The surface this antibody Fv covers is mostly helical, with aromatic and aliphatic side chains set among charged ones and a glycine-rich loop alongside. It belongs to a DUF771 domain-containing protein from Bacilli.

Target sequence: MQRFAIEVQVPIPEDKVLLSRADFEELKGKELSGVYWSMKDLEARTNKKSEWIKENILYPSEFKGILDVENGGFVYYPKVKGEKWVFHAQKMADFLDEYFHQIFNN

Starting Fv: VH: EVQLQQSGPELVRPGASMKISCKASGYGSTIKFLNWVKQSHGKNLEWIGLIVSFLGITSYNQKFKGKATLTVDKSSSTAYMELLSLTSEDSAVYYCARTDFDPKKKLKYYYWGQGTTLTVSS VL: QAVVTQESALTTSPGETVTLTCRSSTGAVADGYSFNWVQEKPDHLFTGLIGGTSNRTPGVPARFSGSLIGDKAALTITGAQTEDEAIYFCALSHEVALVFGGGTKLTVL

Every structure and outcome here is a computed prediction, with no experiment behind it. Residues are numbered sequentially along each chain. Binder residues are marked heavy or light, and all others are the target's. Each step mutates the reference, the best design so far, and only improvements carry forward.

The first step is heavy L55F in CDR-H2, where the leucine rests on target Phe74. Predicted binding strength seems level with the reference. The ring also reaches Lys91, Asp94 and Phe95, but heavy Phe54 loses Phe95 and Tyr99, so the changes may cancel.

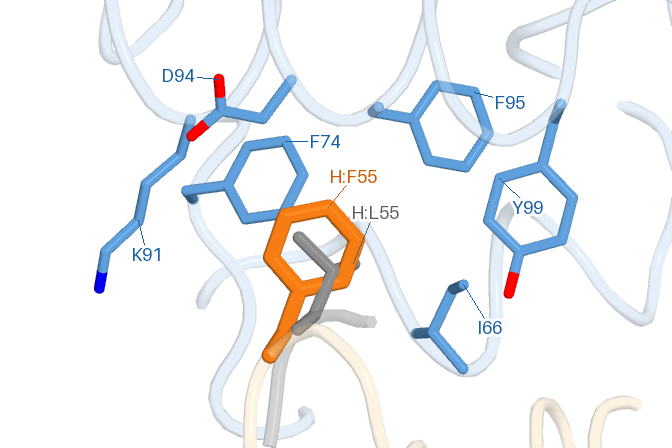
Heavy L55F, with the old side chain gray, the new one orange, and target residues including Phe74, Lys91 and Phe95 blue. Throughout, dashed lines are the polar contacts of just the one model drawn; the text goes by what most predictions agree on, which may be fewer bonds.

Heavy K105R changes a CDR-H3 lysine that grazes target Asn106. Built from the reference, the variant is predicted to be neither stronger nor weaker. Arginine only brushes Asn105 and Asn106, apparently adding little.

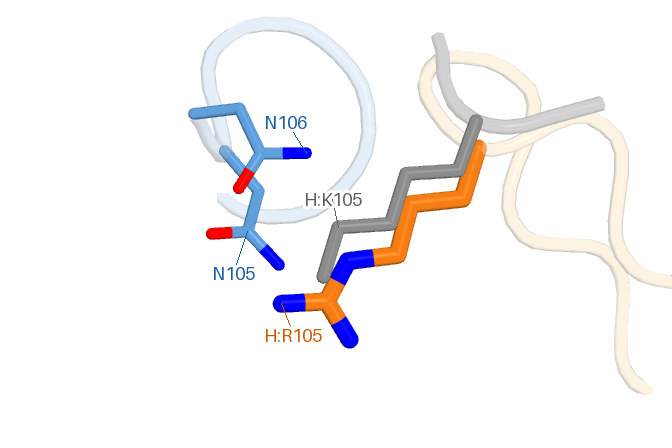
Heavy K105R beside target Asn105 and Asn106.

Light G32N replaces a CDR-L1 glycine whose backbone hydrogen-bonds to target Ser61. Modelled engagement persists about unchanged. Asparagine keeps the same bond, which needs no side chain.

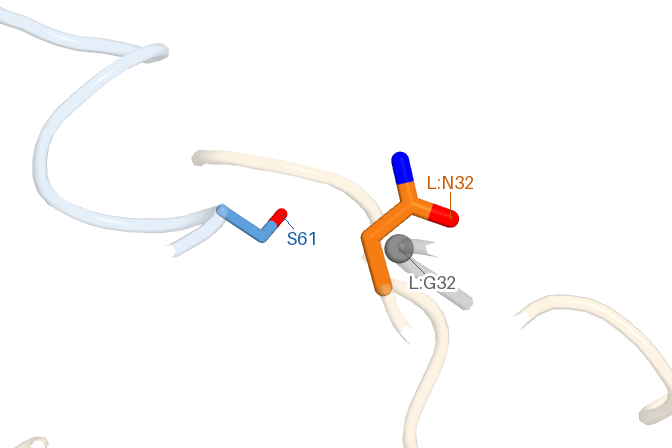
Light G32N beside target Ser61.

Heavy P103N removes a CDR-H3 proline lying against target Pro60 and Phe63. Grafting it onto the reference improves the predicted grip, so it is kept. The asparagine merely skims His101, Gln102 and Asn105, but other contacts reorganize. Heavy Asp100 gains a hydrogen bond to Tyr99, heavy Leu55 a backbone bond to Lys91, and heavy Phe101 contact with Ile66. These gains seem to outweigh the losses, which include the salt bridge from heavy Lys108 to Glu62.

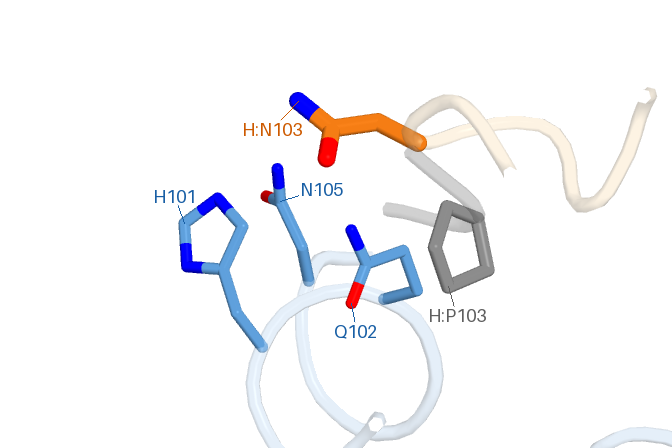
Heavy P103N near target His101, Gln102 and Asn105, with the old binder overlaid on the new pose.

Next comes heavy I57Y, at a CDR-H2 isoleucine that touches target Phe74 in the starting design. The predicted hold is looser. Tyrosine bonds to the backbone of Gly65 and Asn71 and meets Ile66 and Gly72, but the pose shifts and the recently gained bonds to Lys91 and Tyr99 disappear. The ring is probably too bulky here.

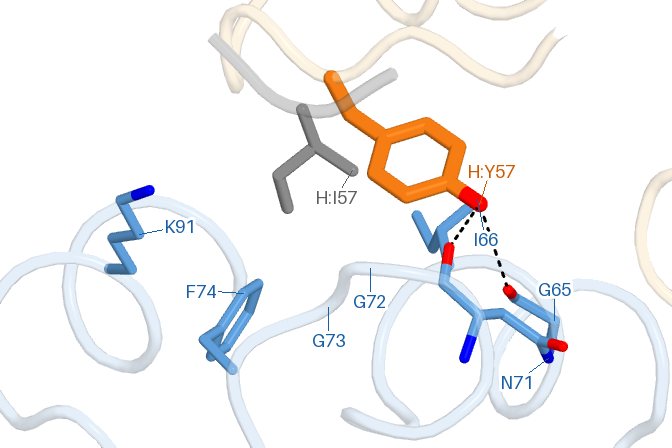
Heavy I57Y among target Gly65, Ile66, Asn71 and Gly72.

Heavy S59N lengthens a CDR-H2 serine that just reaches target Asn71. Predicted binding strength seems higher, and this becomes the reference. Asparagine settles against Asn71 and hydrogen-bonds to the Gly65 backbone, likely thanks to its longer reach. Light Glu95 and light Val96 also gain backbone bonds to Glu62, while heavy Leu107 loses its own.

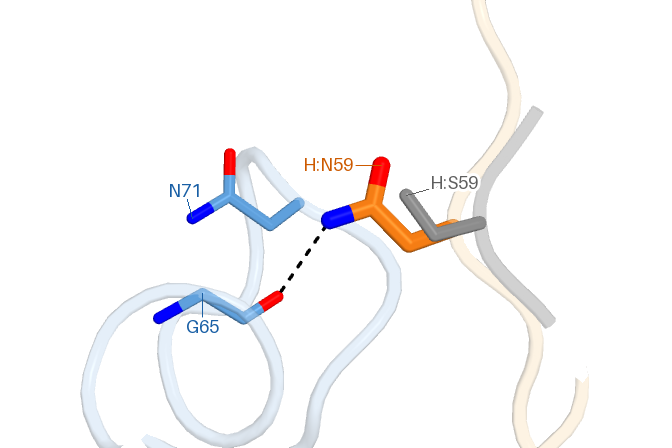
Heavy S59N beside target Gly65 and Asn71.

Light H94Y alters a CDR-L3 histidine in glancing contact with target Ser61 and Glu62. Against the reference, this variant is the weaker predicted binder. Tyrosine brushes only Ser61, and neighboring light Glu95 loses its backbone bond to Glu62, suggesting that the larger ring disturbs the loop.

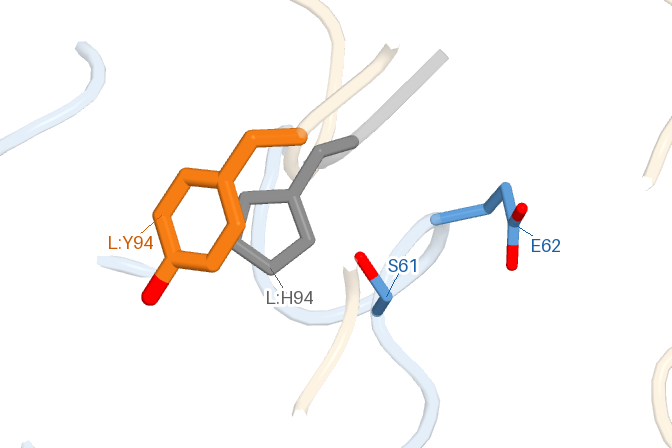
Light H94Y near target Ser61 and Glu62.

Heavy T30I changes a CDR-H1 threonine with no lasting target contact. Computed engagement stays about the same. Isoleucine makes no lasting contact either. Elsewhere, extra packing by heavy Leu55 may offset lost hydrogen bonds to Glu62 and Asn106.

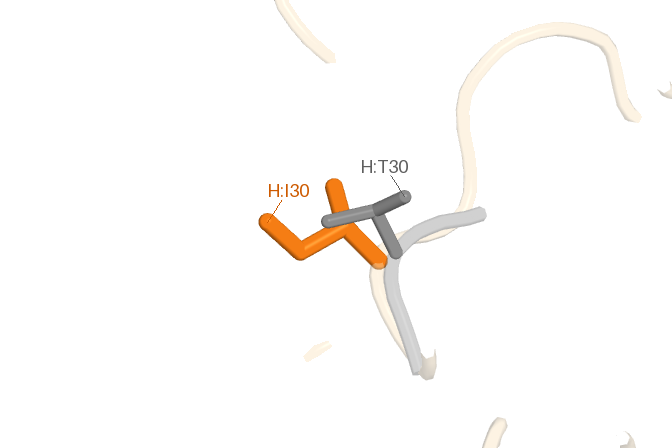
Heavy T30I, with the old binder overlaid on the new pose and no target residue close enough to draw.

Heavy D100K reverses the charge of the CDR-H3 aspartate that hydrogen-bonds to target Tyr99. Adding it to the reference greatly loosens the predicted grip. Lysine finds no stable partner, the pose moves, and heavy Asn59 lets go of Gly65 and Asn71. The aspartate probably anchors the loop by accepting a bond from the tyrosine hydroxyl, which a charged lysine side chain cannot do.

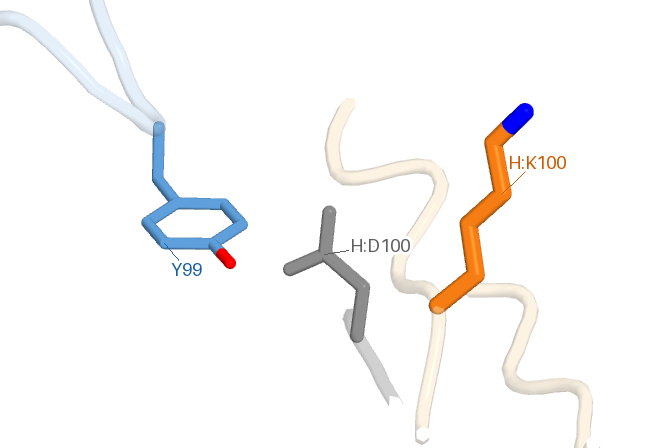
Heavy D100K near target Tyr99.

Light G32S returns to the glycine whose backbone bonds to target Ser61. The predicted hold is tighter, and the serine joins the reference. It makes the same backbone bond as glycine and asparagine, so the contacts do not explain the gain.

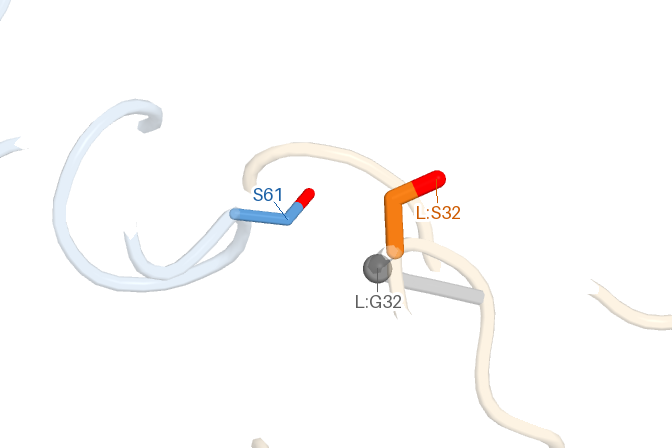
Light G32S beside target Ser61.

Heavy I57Y is now tried on this reference, where the isoleucine leans on target Ile66. Predicted binding strength seems far lower. Tyrosine again bonds to the backbone of Gly65 and Asn71, while heavy Asn59 loses its bond to Gly65 and heavy Leu55 its bond to Lys91. The large ring appears to make its contacts at its neighbors' expense.

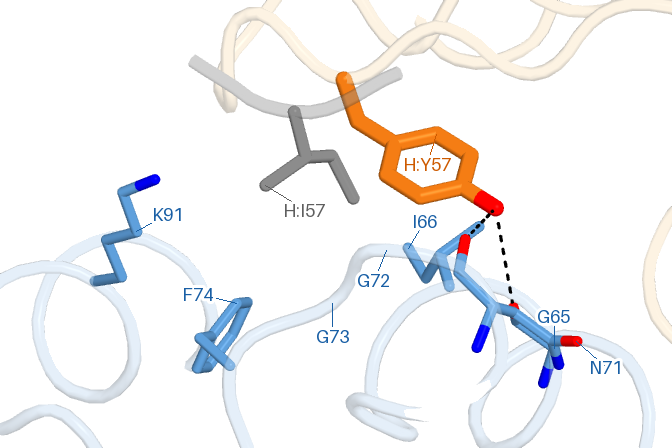
Heavy I57Y with target Gly65, Ile66, Asn71 and Lys91.

Heavy N103V replaces the introduced asparagine, which by now hydrogen-bonds to target His101. The resulting variant is predicted to be a much weaker binder. Valine sits on Pro60 and Phe63, as proline does in the starting design, and makes a backbone bond to Gln102. The heavy Lys108 salt bridge returns, but CDR-H2 loses contacts with Gly65, Ile66 and Lys91. A nonpolar residue here may draw CDR-H3 into a less favorable arrangement.

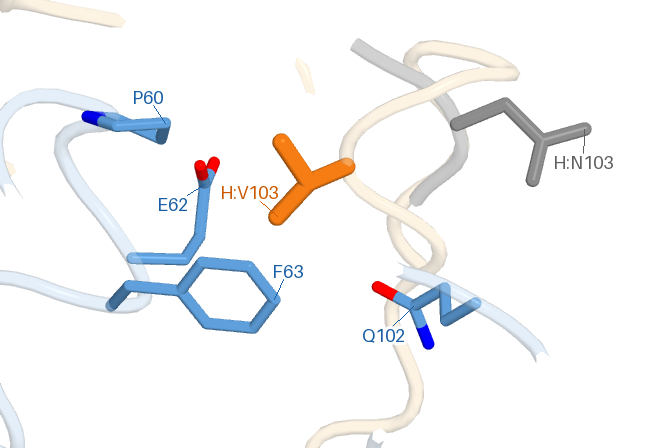
Heavy N103V with target Pro60, Glu62, Phe63 and Gln102, the old binder overlaid on the new pose.

Heavy L55F comes up again, with the leucine now touching target Phe74 and Lys91 and making a backbone bond to the latter. Modelled engagement wanes sharply. Phenylalanine spreads across Ile66, Phe74, Asp94, Phe95 and Tyr99, but the pose shifts, and heavy Phe54, heavy Ile57 and heavy Asn59 all lose packing. The same mutation is neutral in the starting design, so the rearranged interface may have less room to spare.

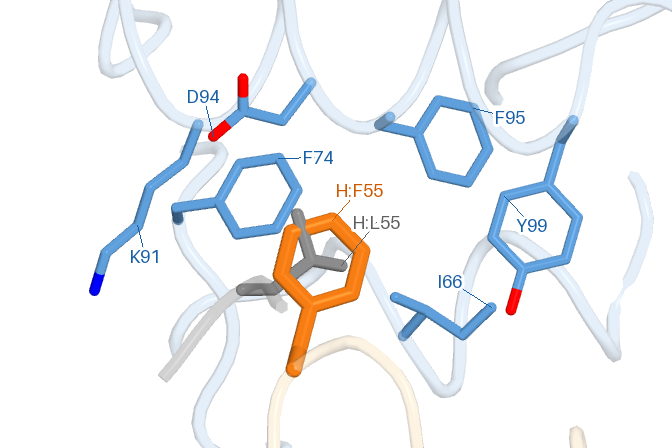
Heavy L55F among target Ile66, Phe74, Lys91, Asp94, Phe95 and Tyr99.

Heavy D102N neutralizes a CDR-H3 aspartate that skims target Gln102. Grafted onto the reference, it loosens the predicted grip. Asparagine skims the same residue, so the contacts offer no explanation, though the charge may matter.

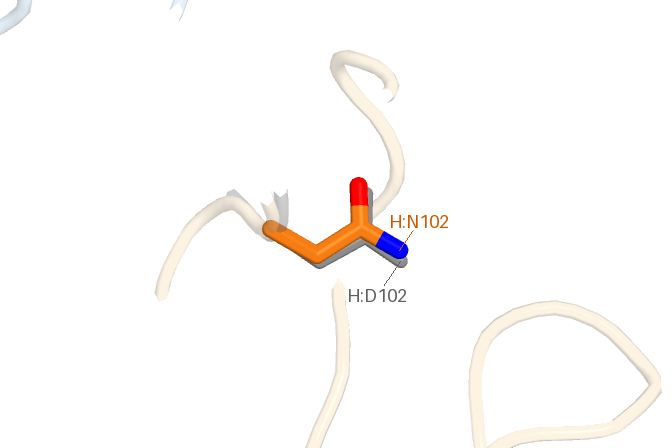
Heavy D102N, with no target residue close enough to draw.

Light S93E changes a CDR-L3 serine that hydrogen-bonds to target Glu62. The expected effect is a looser hold. Glutamate puts a negative charge beside Glu62, probably trading that bond for repulsion. Heavy Lys32 also loses its salt bridge to Glu98, and heavy Leu55 parts from Lys91.

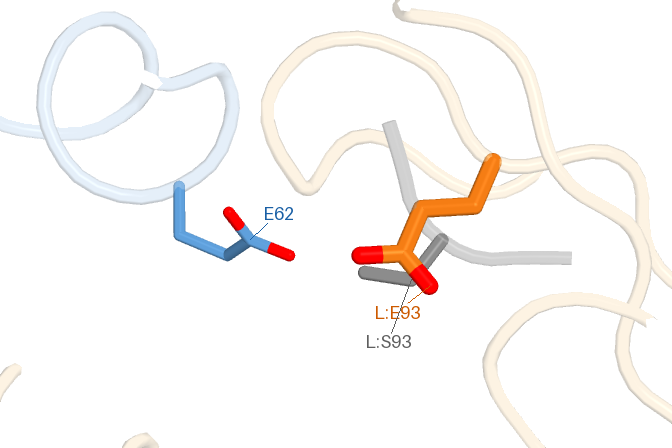
Light S93E beside target Glu62.

Heavy F33W enlarges a CDR-H1 phenylalanine resting on target Ile66. Predicted binding strength seems lower than for the reference. Tryptophan keeps Ile66 and adds packing and a hydrogen bond with Tyr99. However, heavy Phe101 loses Ile66, heavy Phe54 loses Asp94, and heavy Lys105 loses its bond to Asn56, which suggests crowding.

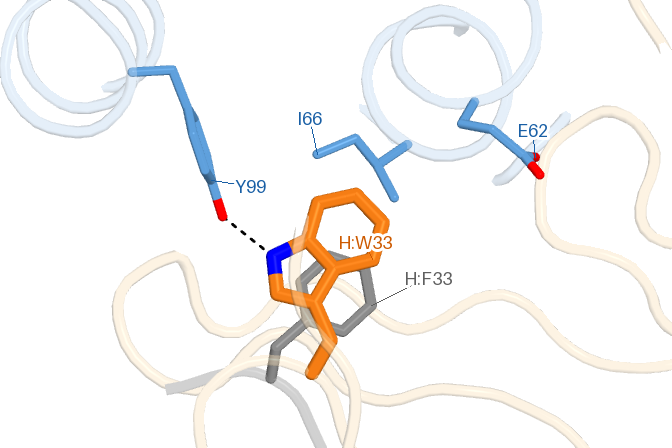
Heavy F33W with target Glu62, Ile66 and Tyr99.

Heavy N59S restores serine where asparagine lies against target Asn71 and bonds to the backbone of Gly65 and Asn71. Compared with the reference, this is a far weaker binder in the prediction. Serine keeps only the Asn71 bond, and the backbone bonds from light Glu95 and light Val96 to Glu62 vanish. This mirrors the forward mutation and supports the idea that reaching Gly65 matters.

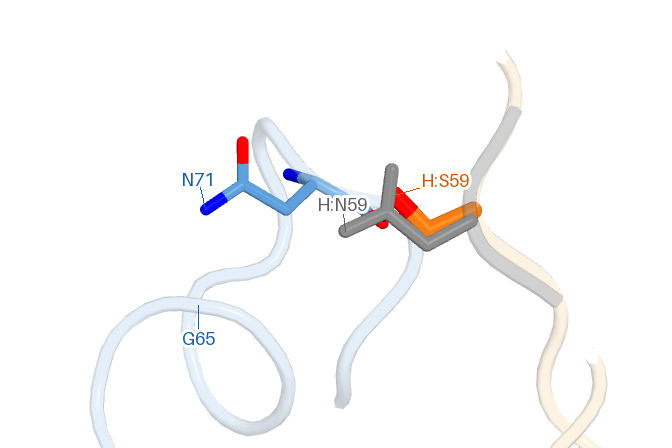
Heavy N59S beside target Gly65 and Asn71.

Heavy K105Q changes a lysine that now lies along target Asn56, Pro60, Phe63 and Ile103 and hydrogen-bonds to the Asn56 backbone. Computed engagement falls steeply. Glutamine makes no persistent contact, so the site likely calls for a long, positively charged side chain. That would fit the neutral result for arginine, although that comes from a design where this position hardly meets the target.

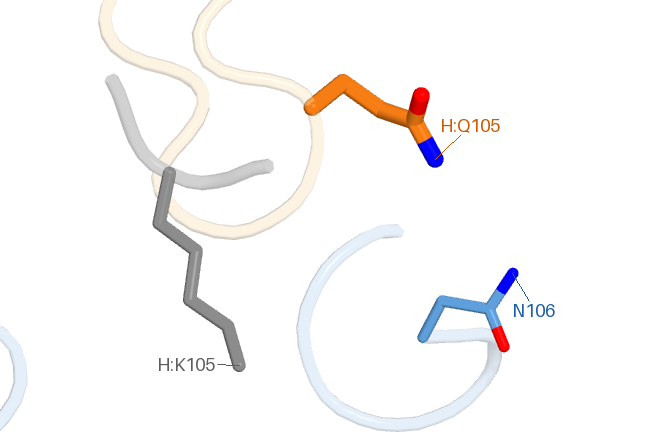
Heavy K105Q near target Asn106, with the old binder overlaid on the new pose.

The best design overall carries heavy P103N/S59N and light G32S. It is predicted to bind far better than the start, with a confidently modelled interface.

Final Fv: VH: EVQLQQSGPELVRPGASMKISCKASGYGSTIKFLNWVKQSHGKNLEWIGLIVSFLGITNYNQKFKGKATLTVDKSSSTAYMELLSLTSEDSAVYYCARTDFDNKKKLKYYYWGQGTTLTVSS VL: QAVVTQESALTTSPGETVTLTCRSSTGAVADSYSFNWVQEKPDHLFTGLIGGTSNRTPGVPARFSGSLIGDKAALTITGAQTEDEAIYFCALSHEVALVFGGGTKLTVL

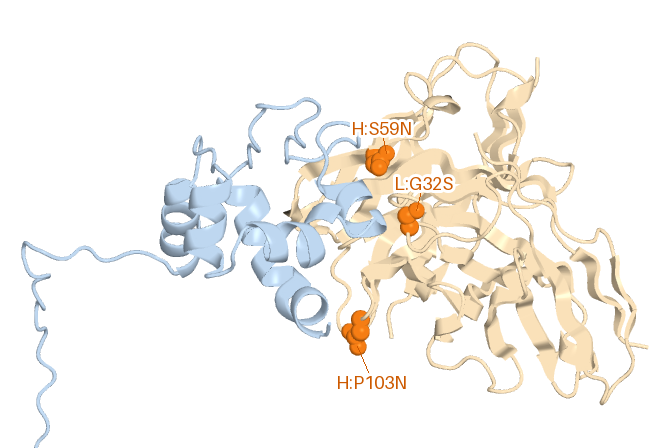
The whole final complex, with the target pale blue, the binder pale orange, and side chains that differ from the start as orange spheres.

For this target, the predictions favor a hydrophobic center built from side chains of just the size to fit. Heavy Phe33, Val52, Ile57 and Phe101 join light Val96 around target Ile66, while heavy Phe54 covers target Tyr99 and heavy Leu55 covers target Phe74. Enlarging heavy positions 33, 55 or 57 adds local contacts but costs others, and brings no predicted gain.

Around that center, the predictions favor well-placed polar groups: heavy Asn59 for the backbone of target Gly65 and Asn71, heavy Asp100 for target Tyr99, heavy Asn103 for target His101, and heavy Lys105 reaching to target Asn56. Light Ser93 and the CDR-L3 backbone bond to target Glu62, and salt bridges link heavy Lys32 to target Glu98 and light Glu95 to target Lys64. Light Ser32 and heavy Asp102 are also preferred, for reasons the contacts leave open.

The predictions argue against an acidic residue beside target Glu62, a lysine at heavy 100, a nonpolar residue at heavy 103, a tyrosine at light 94, a shorter side chain at heavy 59, and an uncharged glutamine at heavy 105.